The binder covers a patch of dTDP-4-dehydrorhamnose 3,5-epimerase from Actinomycetes where two loop regions meet a helix. Phenylalanine, leucine and alanine offer nonpolar surface here, alongside acidic side chains and an arginine.

Target sequence: MRIEETTIPGAFLIEPDHISDDRGVFYESMRSDELERAGGITFQPLQINYSVSRRHTLRGIHSVSSPPGQAKYVTCVRGVLRDILVDLRVGSPTFGRHQVNELDAASGRSVYVPEGVGHGFLALTDDSCICYVVSSTYVPGTQIDINPLDPDLDLPWDCAGTPLISDKDAKAPTLAEALAAGTLSDFDAA

Starting minibinder, 64 residues: SAKEALIKKMRKELIAAMKLAIANRKDYSYKRKAFHLFIDYIREDPKGAQNPEVKELATRVFLE

Structure prediction before any mutation:
């Protein structure tokens, strides 16, 4: 498998090697030894979630404050997703920048999302299924939500129609509002 | 130092841009410029949002 760091420090793209024959294809989706070797990542899987989304469903931008924080290993297991990372770590050299990825079941491409980096996706196909392997379970009061349609972030969703978005995500603050309110986690919080 | 001088200059530019955004609320371009200066400032001074004048003006630009 090939593992490459994105423009956001600590976030990685993972390309599996496919083994094909007349029956289909096999690939290793996640290897913790490869994550440690390539990125120095000590990823501790604790929970696995699946969500199934209609075309044009937009979910995000979601992060978890530390403690506990949350790292994620994200894979599209059916369909096609536009995946966007936003660096929400106050103190990061890439704070407020984004990374766009295309995730699809055919490639099996995954993204590793370090703690403090925001994650969202747009489902490009019906019945798109995303798998999250996460490093922490739910802790009340730790959710950080940023509006995925924030006009200043201007994230390149390029949705072909009207995005289907939850009330919670639609009412989330913009990045500027979250900074002004002091609701984002500091990178070097002591 | 050179970094302290840069941060002071960036803070002054940000404060000026936020004051202009408050004075020109009907023209979104001022708020957008203030946003970009705010992000750039925080990258150089991570605790800069806690500066009293920056905090007050950011509240008026982004939370009002």
């Amino acid at each position: 498998m090939r593992i490459e760091e994105t423009t956001i420090p600590g976030a990685f793209l993972i390309e599996p090697d496919h083994i094909s024959d007349d029956r289909g294809v096999f690939y290793e989706s996640m290897r913790s030894d490869e994550l440690e070797r390539a990125g120095g990542i000590t990823f501790q899987p604790l929970q696995i979630n699946y969500s199934v989304s209609r075309r044009h469903t937009l979910r995000g931008i979601h992060s978890v404050s530390s403690p506990p924080g949350q790292a994620k290993y994200v894979t599209c297991v059916r369909g096609v997703l536009r995946d966007i990372l936003v660096d929400l770590r106050v103190g990061s050299p890439t704070f407020g920048r984004h990374q766009v990825n295309e995730l699809d079941a055919a490639s099996g491409r995954s993204v590793y999302v370090p703690e403090g980096v925001g994650h969202g996706f747009l489902a490009l196909t019906d019945d798109s299924c995303i798998c999250y392997v996460v490093s922490s379970t739910y802790v009340p009061g730790t959710q950080i939500d940023i509006n995925p349609l924030d006009p200043d972030l201007d994230l390149p969703w390029d949705c072909a129609g009207t995005p289907l978005i939850s009330d919670k995500d639609a009412k989330a603050p913009t990045l500027a509002e979250a900074l002004a309110a002091g609701t984002l986690s500091d990178f070097d919080a002591a | 130092s050179a970094k302290e001088a840069l941060i002071k200059k960036m803070r002054k530019e940000l404060i000026a841009a936020m004051k202009l955004a408050i004075a020109n609320r009907k023209d979104y371009s001022y708020k957008r410029k203030a946003f970009h200066l705010f992000i750039d400032y925080i990258r150089e001074d991570p605790k800069g949002a806690q500066n009293p004048e920056v905090k007050e003006l950011a509240t008026r630009v982004f939370l009002e």

The binder's second helix lies across the target loops bearing Phe95 and Asp152 and reaches the target helix at Leu175 and Leu179. Its third helix meets the target between Ala176 and Ala181. All structures and binding effects here are computed from modelled interfaces, not measured.

## Trial 1: positions 35, 38 and 43

In p.Phe35Ile + p.Phe38Tyr + p.Arg43Ala, all changes fall on the second helix. Binder Phe35 rests against target Asp152, Leu175 and Ala176, and Phe38 against Leu179. Binder Arg43 touches target Phe95 and Arg97 and hydrogen-bonds to the Phe95 backbone.

For the complex, this variant is predicted to be strongly affinity-reducing. No reliable pose emerges, and the loss cannot be assigned to one change.

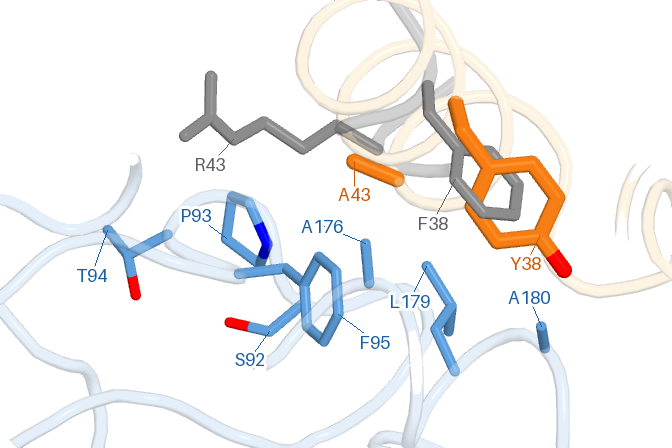
Changes p.Arg43Ala + p.Phe38Tyr near target Phe95 and Leu179, with old side chains gray, new ones orange and target residues blue. Here and below, any dashes link polar atoms that lie close in one sampled model; the text follows the consensus of the predictions, so the two can differ.

## Trial 2: glutamate at 43

The change p.Arg43Glu reverses a positive charge that sits close to target Arg97. The model says it greatly weakens the interface. Although glutamate might seem a natural partner for Arg97, the binder finds no dependable placement. Arginine's packing and backbone hydrogen bond probably outweigh the repulsion.

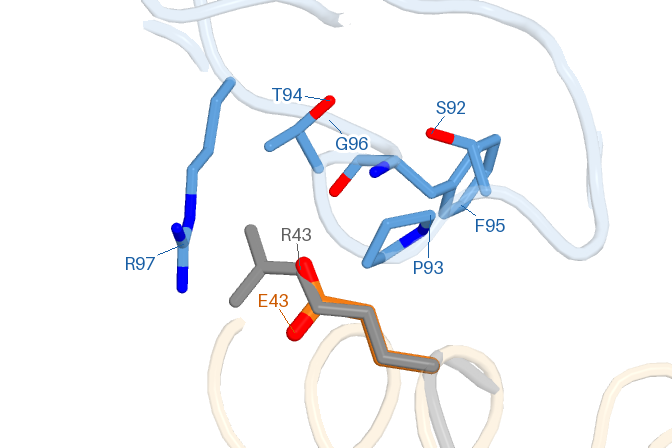
The p.Arg43Glu variant laid onto the earlier pose, beside target Phe95 and Arg97.

## Trial 3: methionine at 43

With p.Arg43Met, a long, neutral side chain replaces the arginine lying against target Phe95 and Arg97. Here, predicted binding gets far worse, and the pose is uncertain. Methionine cannot donate a side-chain hydrogen bond, which suggests that length alone is insufficient.

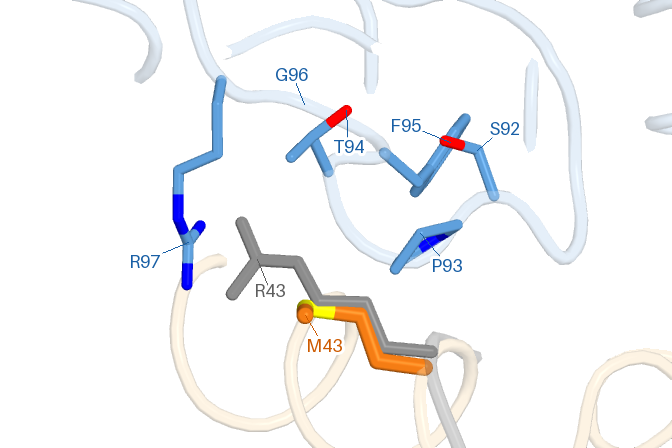
The change p.Arg43Met beside target Pro93, Phe95 and Arg97.

## Trial 4: position 42

The change p.Ile42Trp enlarges a residue that contacts target Phe95 and Leu179. Introducing it is expected to lower binding sharply. The binder has no convincing pose, perhaps because the indole is too bulky for this space.

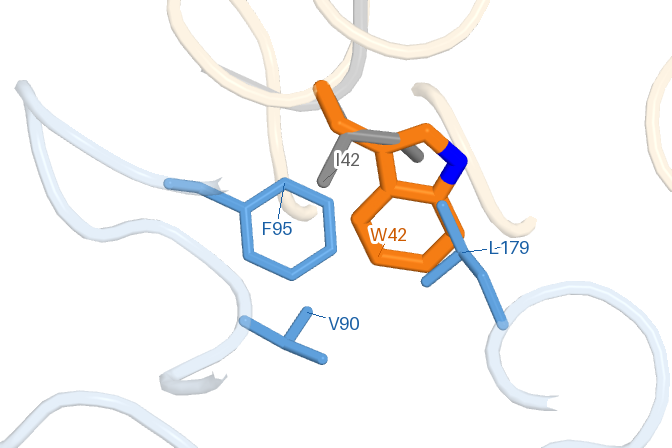
The change p.Ile42Trp among target Val90, Phe95 and Leu179.

## Trial 5: positions 39, 42 and 46

Next comes p.Ile39Trp + p.Ile42Val + p.Pro46Leu. Both isoleucines touch target Phe95, the first also reaching Leu175 and the second Leu179, while the loop proline meets target Gly91.

This variant is computed to be strongly affinity-reducing. Its placement is unresolved, so a spoiled fit around Phe95 is only a plausible explanation.

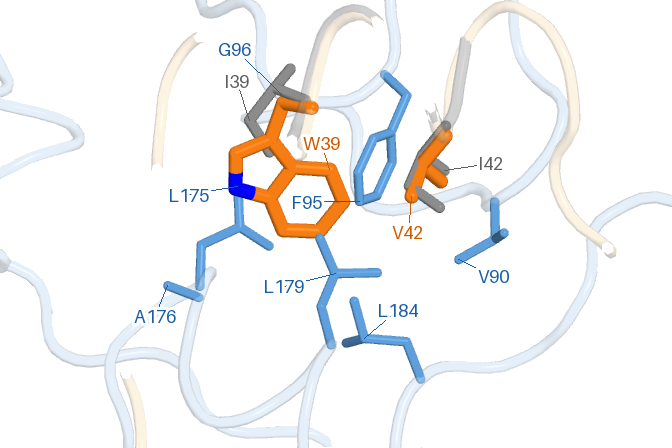
Changes p.Ile39Trp + p.Ile42Val laid onto the earlier pose, near target Phe95, Leu175 and Leu179.

## Trial 6: positions 32, 49 and 62

The changes are p.Arg32Lys + p.Ala49Ser + p.Phe62Asp. Binder Arg32 hydrogen-bonds to the backbone of target Pro151, Ala49 grazes target Leu179, and Phe62 covers target Ala176.

According to the model, the combination greatly weakens the interface, leaving no trustworthy pose. Placing aspartate against nonpolar surface may be costly, though its effect is not isolated.

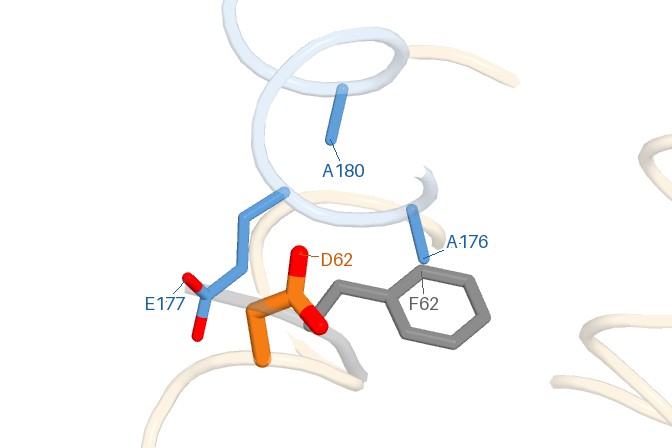
The change p.Phe62Asp laid onto the earlier pose, near target Ala176 and Glu177.

## Trial 7: positions 28 and 32

Still on the starting design, p.Tyr28Arg + p.Arg32Lys replaces the hydrogen-bond partners of target Asp152 and the Pro151 backbone, respectively. When it comes to this pair, predicted binding gets far better.

Binder Arg28 lies against target Pro151 and forms a salt bridge with Asp152, while Lys32 pairs with target Asp154. Binder Phe35 also gains target Leu153. Charge complementarity with the acidic loop probably helps, and both changes are carried forward.

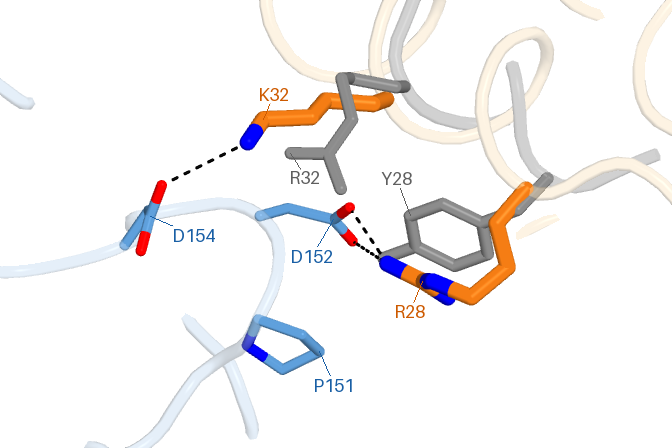
Changes p.Tyr28Arg + p.Arg32Lys beside target Pro151, Asp152 and Asp154.

## Trial 8: positions 3, 33 and 63

In p.Lys3Arg + p.Lys33Glu + p.Leu63Asn, neither lysine has a lasting target contact, whereas the leucine touches target Glu177, Ala180 and Ala181. Introducing these changes is predicted to lower binding far below that of the best design so far.

Binder Asn63 retains only Glu177, Arg28 loses target Pro151, and positions 3 and 33 remain unengaged. Losing nonpolar cover over the alanines is a likely cause.

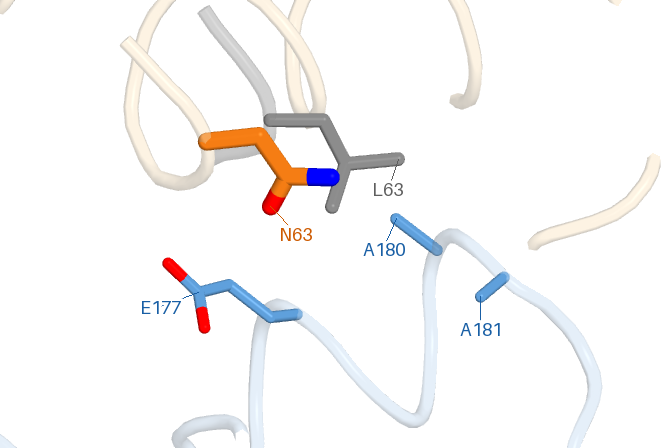
The change p.Leu63Asn beside target Glu177, Ala180 and Ala181.

## Trial 9: position 62

The change p.Phe62Tyr adds a hydroxyl to a ring that now contacts target Ala176 and Glu177. In the modelled complex, it is affinity-enhancing. Tyrosine touches the same residues, so the contacts do not explain the gain. It joins the best design so far.

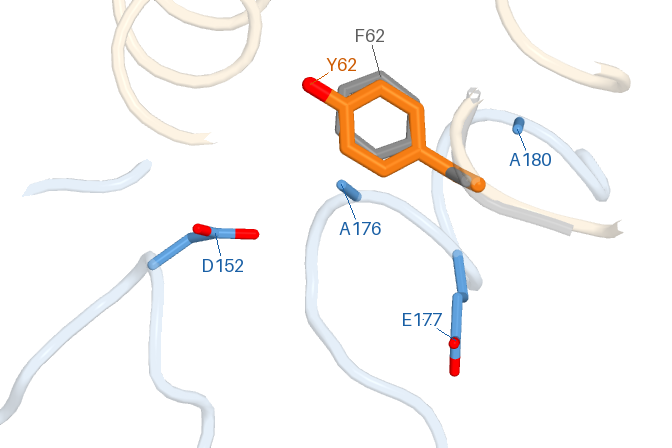
The change p.Phe62Tyr beside target Ala176 and Glu177.

## Trial 10: positions 31, 32 and 35

Consider p.Lys31Arg + p.Lys32Ile + p.Phe35Ile. Binder Lys31 brushes target Asp152, Lys32 touches it and pairs with Asp154, and Phe35 spans target Asp152, Leu153, Leu175 and Ala176.

The model says these changes severely weaken the interface. Binder Arg31 and Ile32 make only glancing contacts, and Ile35 loses both leucines. The missing salt bridge and reduced packing may both contribute.

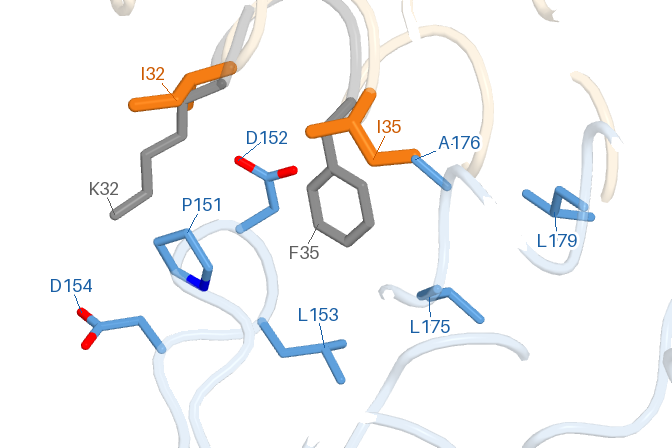
Changes p.Phe35Ile + p.Lys32Ile near target Asp152, Leu153, Asp154 and Leu175.

## Trial 11: position 56

The change p.Glu56Ala shortens a third-helix residue with no persistent target contact. Predicted binding stays about where it was. Alanine is likewise unengaged, which probably explains the indifference, and Glu56 is retained.

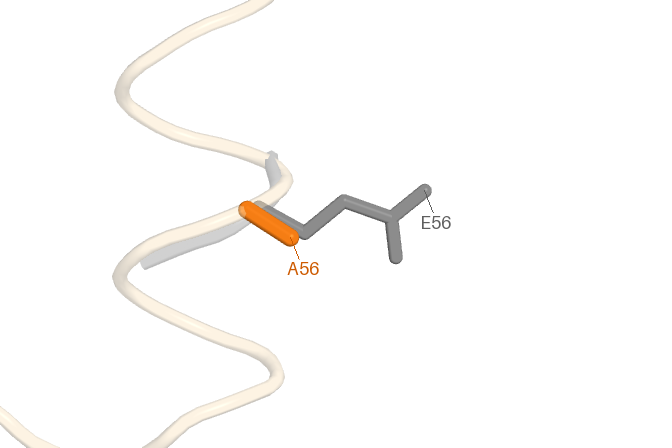
The change p.Glu56Ala, with no target residue close enough to draw.

## Trial 12: positions 28 and 39

In p.Arg28Trp + p.Ile39Val, the outgoing arginine engages target Pro151 and Asp152, and the isoleucine target Phe95 and Leu175. Introducing the pair is expected to lower binding greatly.

Binder Trp28 finds no stable partner, and Val39 reaches only Phe95. Binder Lys32 and Phe35 also lose packing against target Asp152 and Leu153, respectively. Lost charge and shorter reach together seem to loosen the helix.

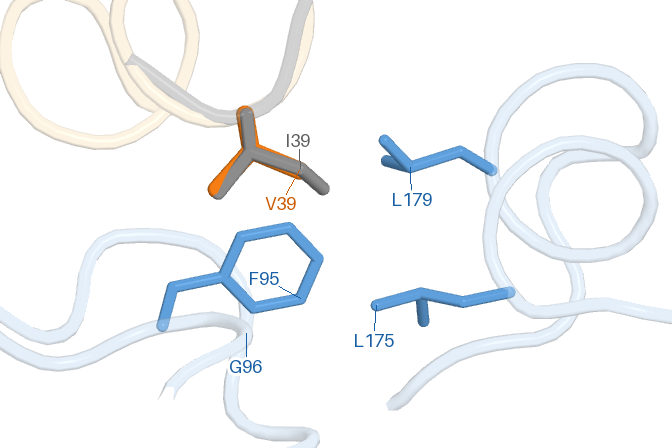
The change p.Ile39Val near target Phe95 and Leu175.

## Trial 13: positions 35, 42 and 62

The set p.Phe35Tyr + p.Ile42Leu + p.Tyr62Phe alters the ring beside target Leu153 and Leu175, the isoleucine against Phe95 and Leu179, and the ring over Ala176 and Glu177. The variant is predicted to be strongly affinity-reducing.

Binder Leu42 adds target Val90 and a backbone-to-backbone hydrogen bond with Gly91. However, Tyr35 loses target Leu153, Phe62 loses Glu177, Arg28 loses Pro151, and Lys32 loses both aspartates. Gains at one loop apparently cannot repay the losses elsewhere.

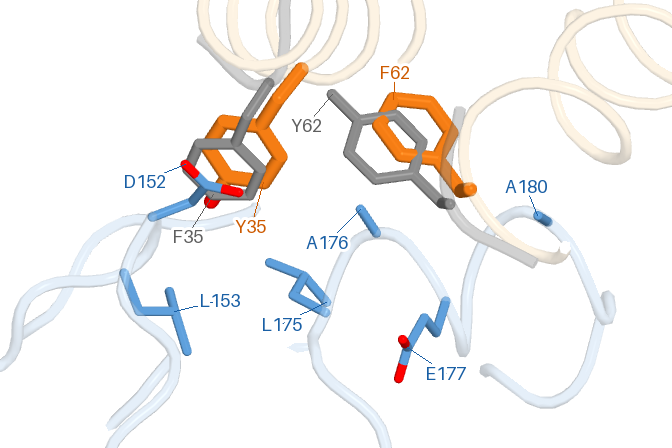
Changes p.Phe35Tyr + p.Tyr62Phe near target Leu153, Ala176 and Glu177.

## Trial 14: positions 9, 32 and 49

The changes are p.Lys9Arg + p.Lys32His + p.Ala49Leu. Binder Lys9 has no regular target partner, Lys32 engages target Asp152 and Asp154, and Ala49 scarcely reaches target Leu179.

The model says the combination strengthens the interface. Binder His32 trades the Asp154 salt bridge for a hydrogen bond to Asp152, Leu49 settles against Leu179, and Phe38 gains target Ala180. Arg9 remains unengaged. The hydrogen bond and fuller packing may share the credit, and all three changes are kept.

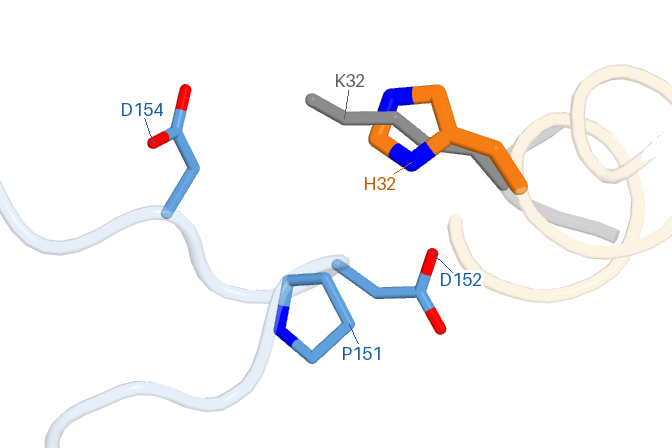
The change p.Lys32His beside target Pro151, Asp152 and Asp154.

## Trial 15: positions 28, 62 and 63

In p.Arg28Lys + p.Tyr62Leu + p.Leu63Gln, the old arginine contacts target Pro151 and Asp152, while the tyrosine and leucine together cover target Ala176, Glu177, Ala180 and Ala181. Against the best design so far, predicted binding gets far worse.

Binder Leu62 keeps its predecessor's partners, but Lys28 and Gln63 disengage. Leu49 shifts from target Leu179 to Ala180, which Phe38 loses. A new salt bridge from binder Lys31 to target Asp152 appears insufficient compensation.

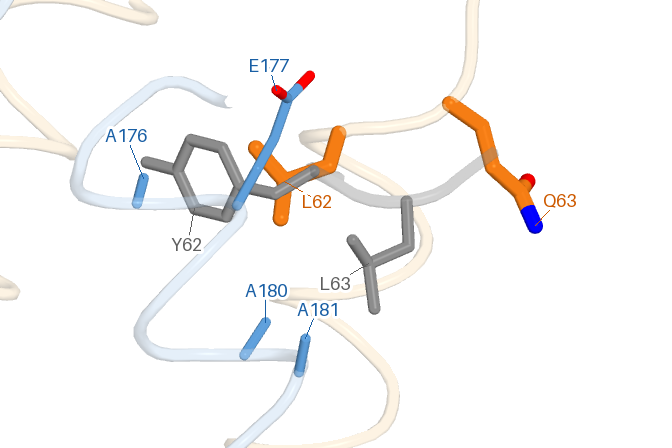
Changes p.Tyr62Leu + p.Leu63Gln beside target Ala176, Glu177, Ala180 and Ala181.

## What the target favors

The overall best design, from trial 14, carries p.Lys9Arg + p.Tyr28Arg + p.Arg32His + p.Ala49Leu + p.Phe62Tyr. Its interface is confidently modelled, and its predicted binding is far better than the starting design's.

Final sequence: SAKEALIKRMRKELIAAMKLAIANRKDRSYKHKAFHLFIDYIREDPKGLQNPEVKELATRVYLE

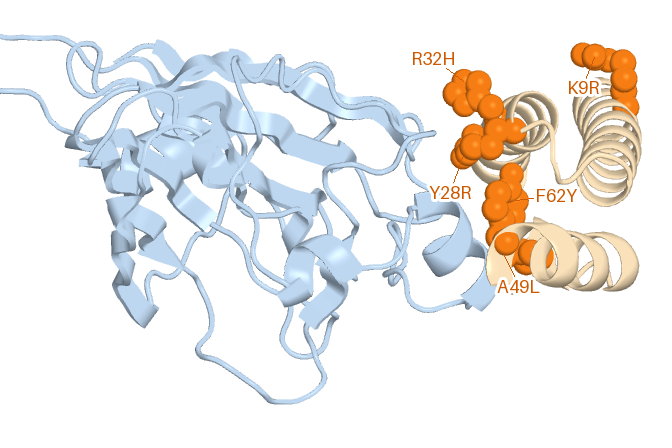
The final complex, with the target pale blue, the binder pale orange and side chains that differ from the start as orange spheres.

At the target's acidic loop, the predictions favor binder Arg28 for a salt bridge to Asp152 and a polar partner at 32, such as histidine or lysine. Across the nonpolar center, they favor closely fitting hydrophobic side chains: binder Phe35, Phe38, Ile39 and Ile42, supported by Pro46 and Leu49. Binder Arg43 is preferred for the target's Phe95 backbone despite the nearby positive charge, while Tyr62 and Leu63 cover the target helix.

Single changes argue against tryptophan at 42 and glutamate or methionine at 43. With less certainty, because the changes came in groups, the predictions also disfavor smaller residues at 35 and 39, polar residues at 63, and lysine or tryptophan in place of Arg28.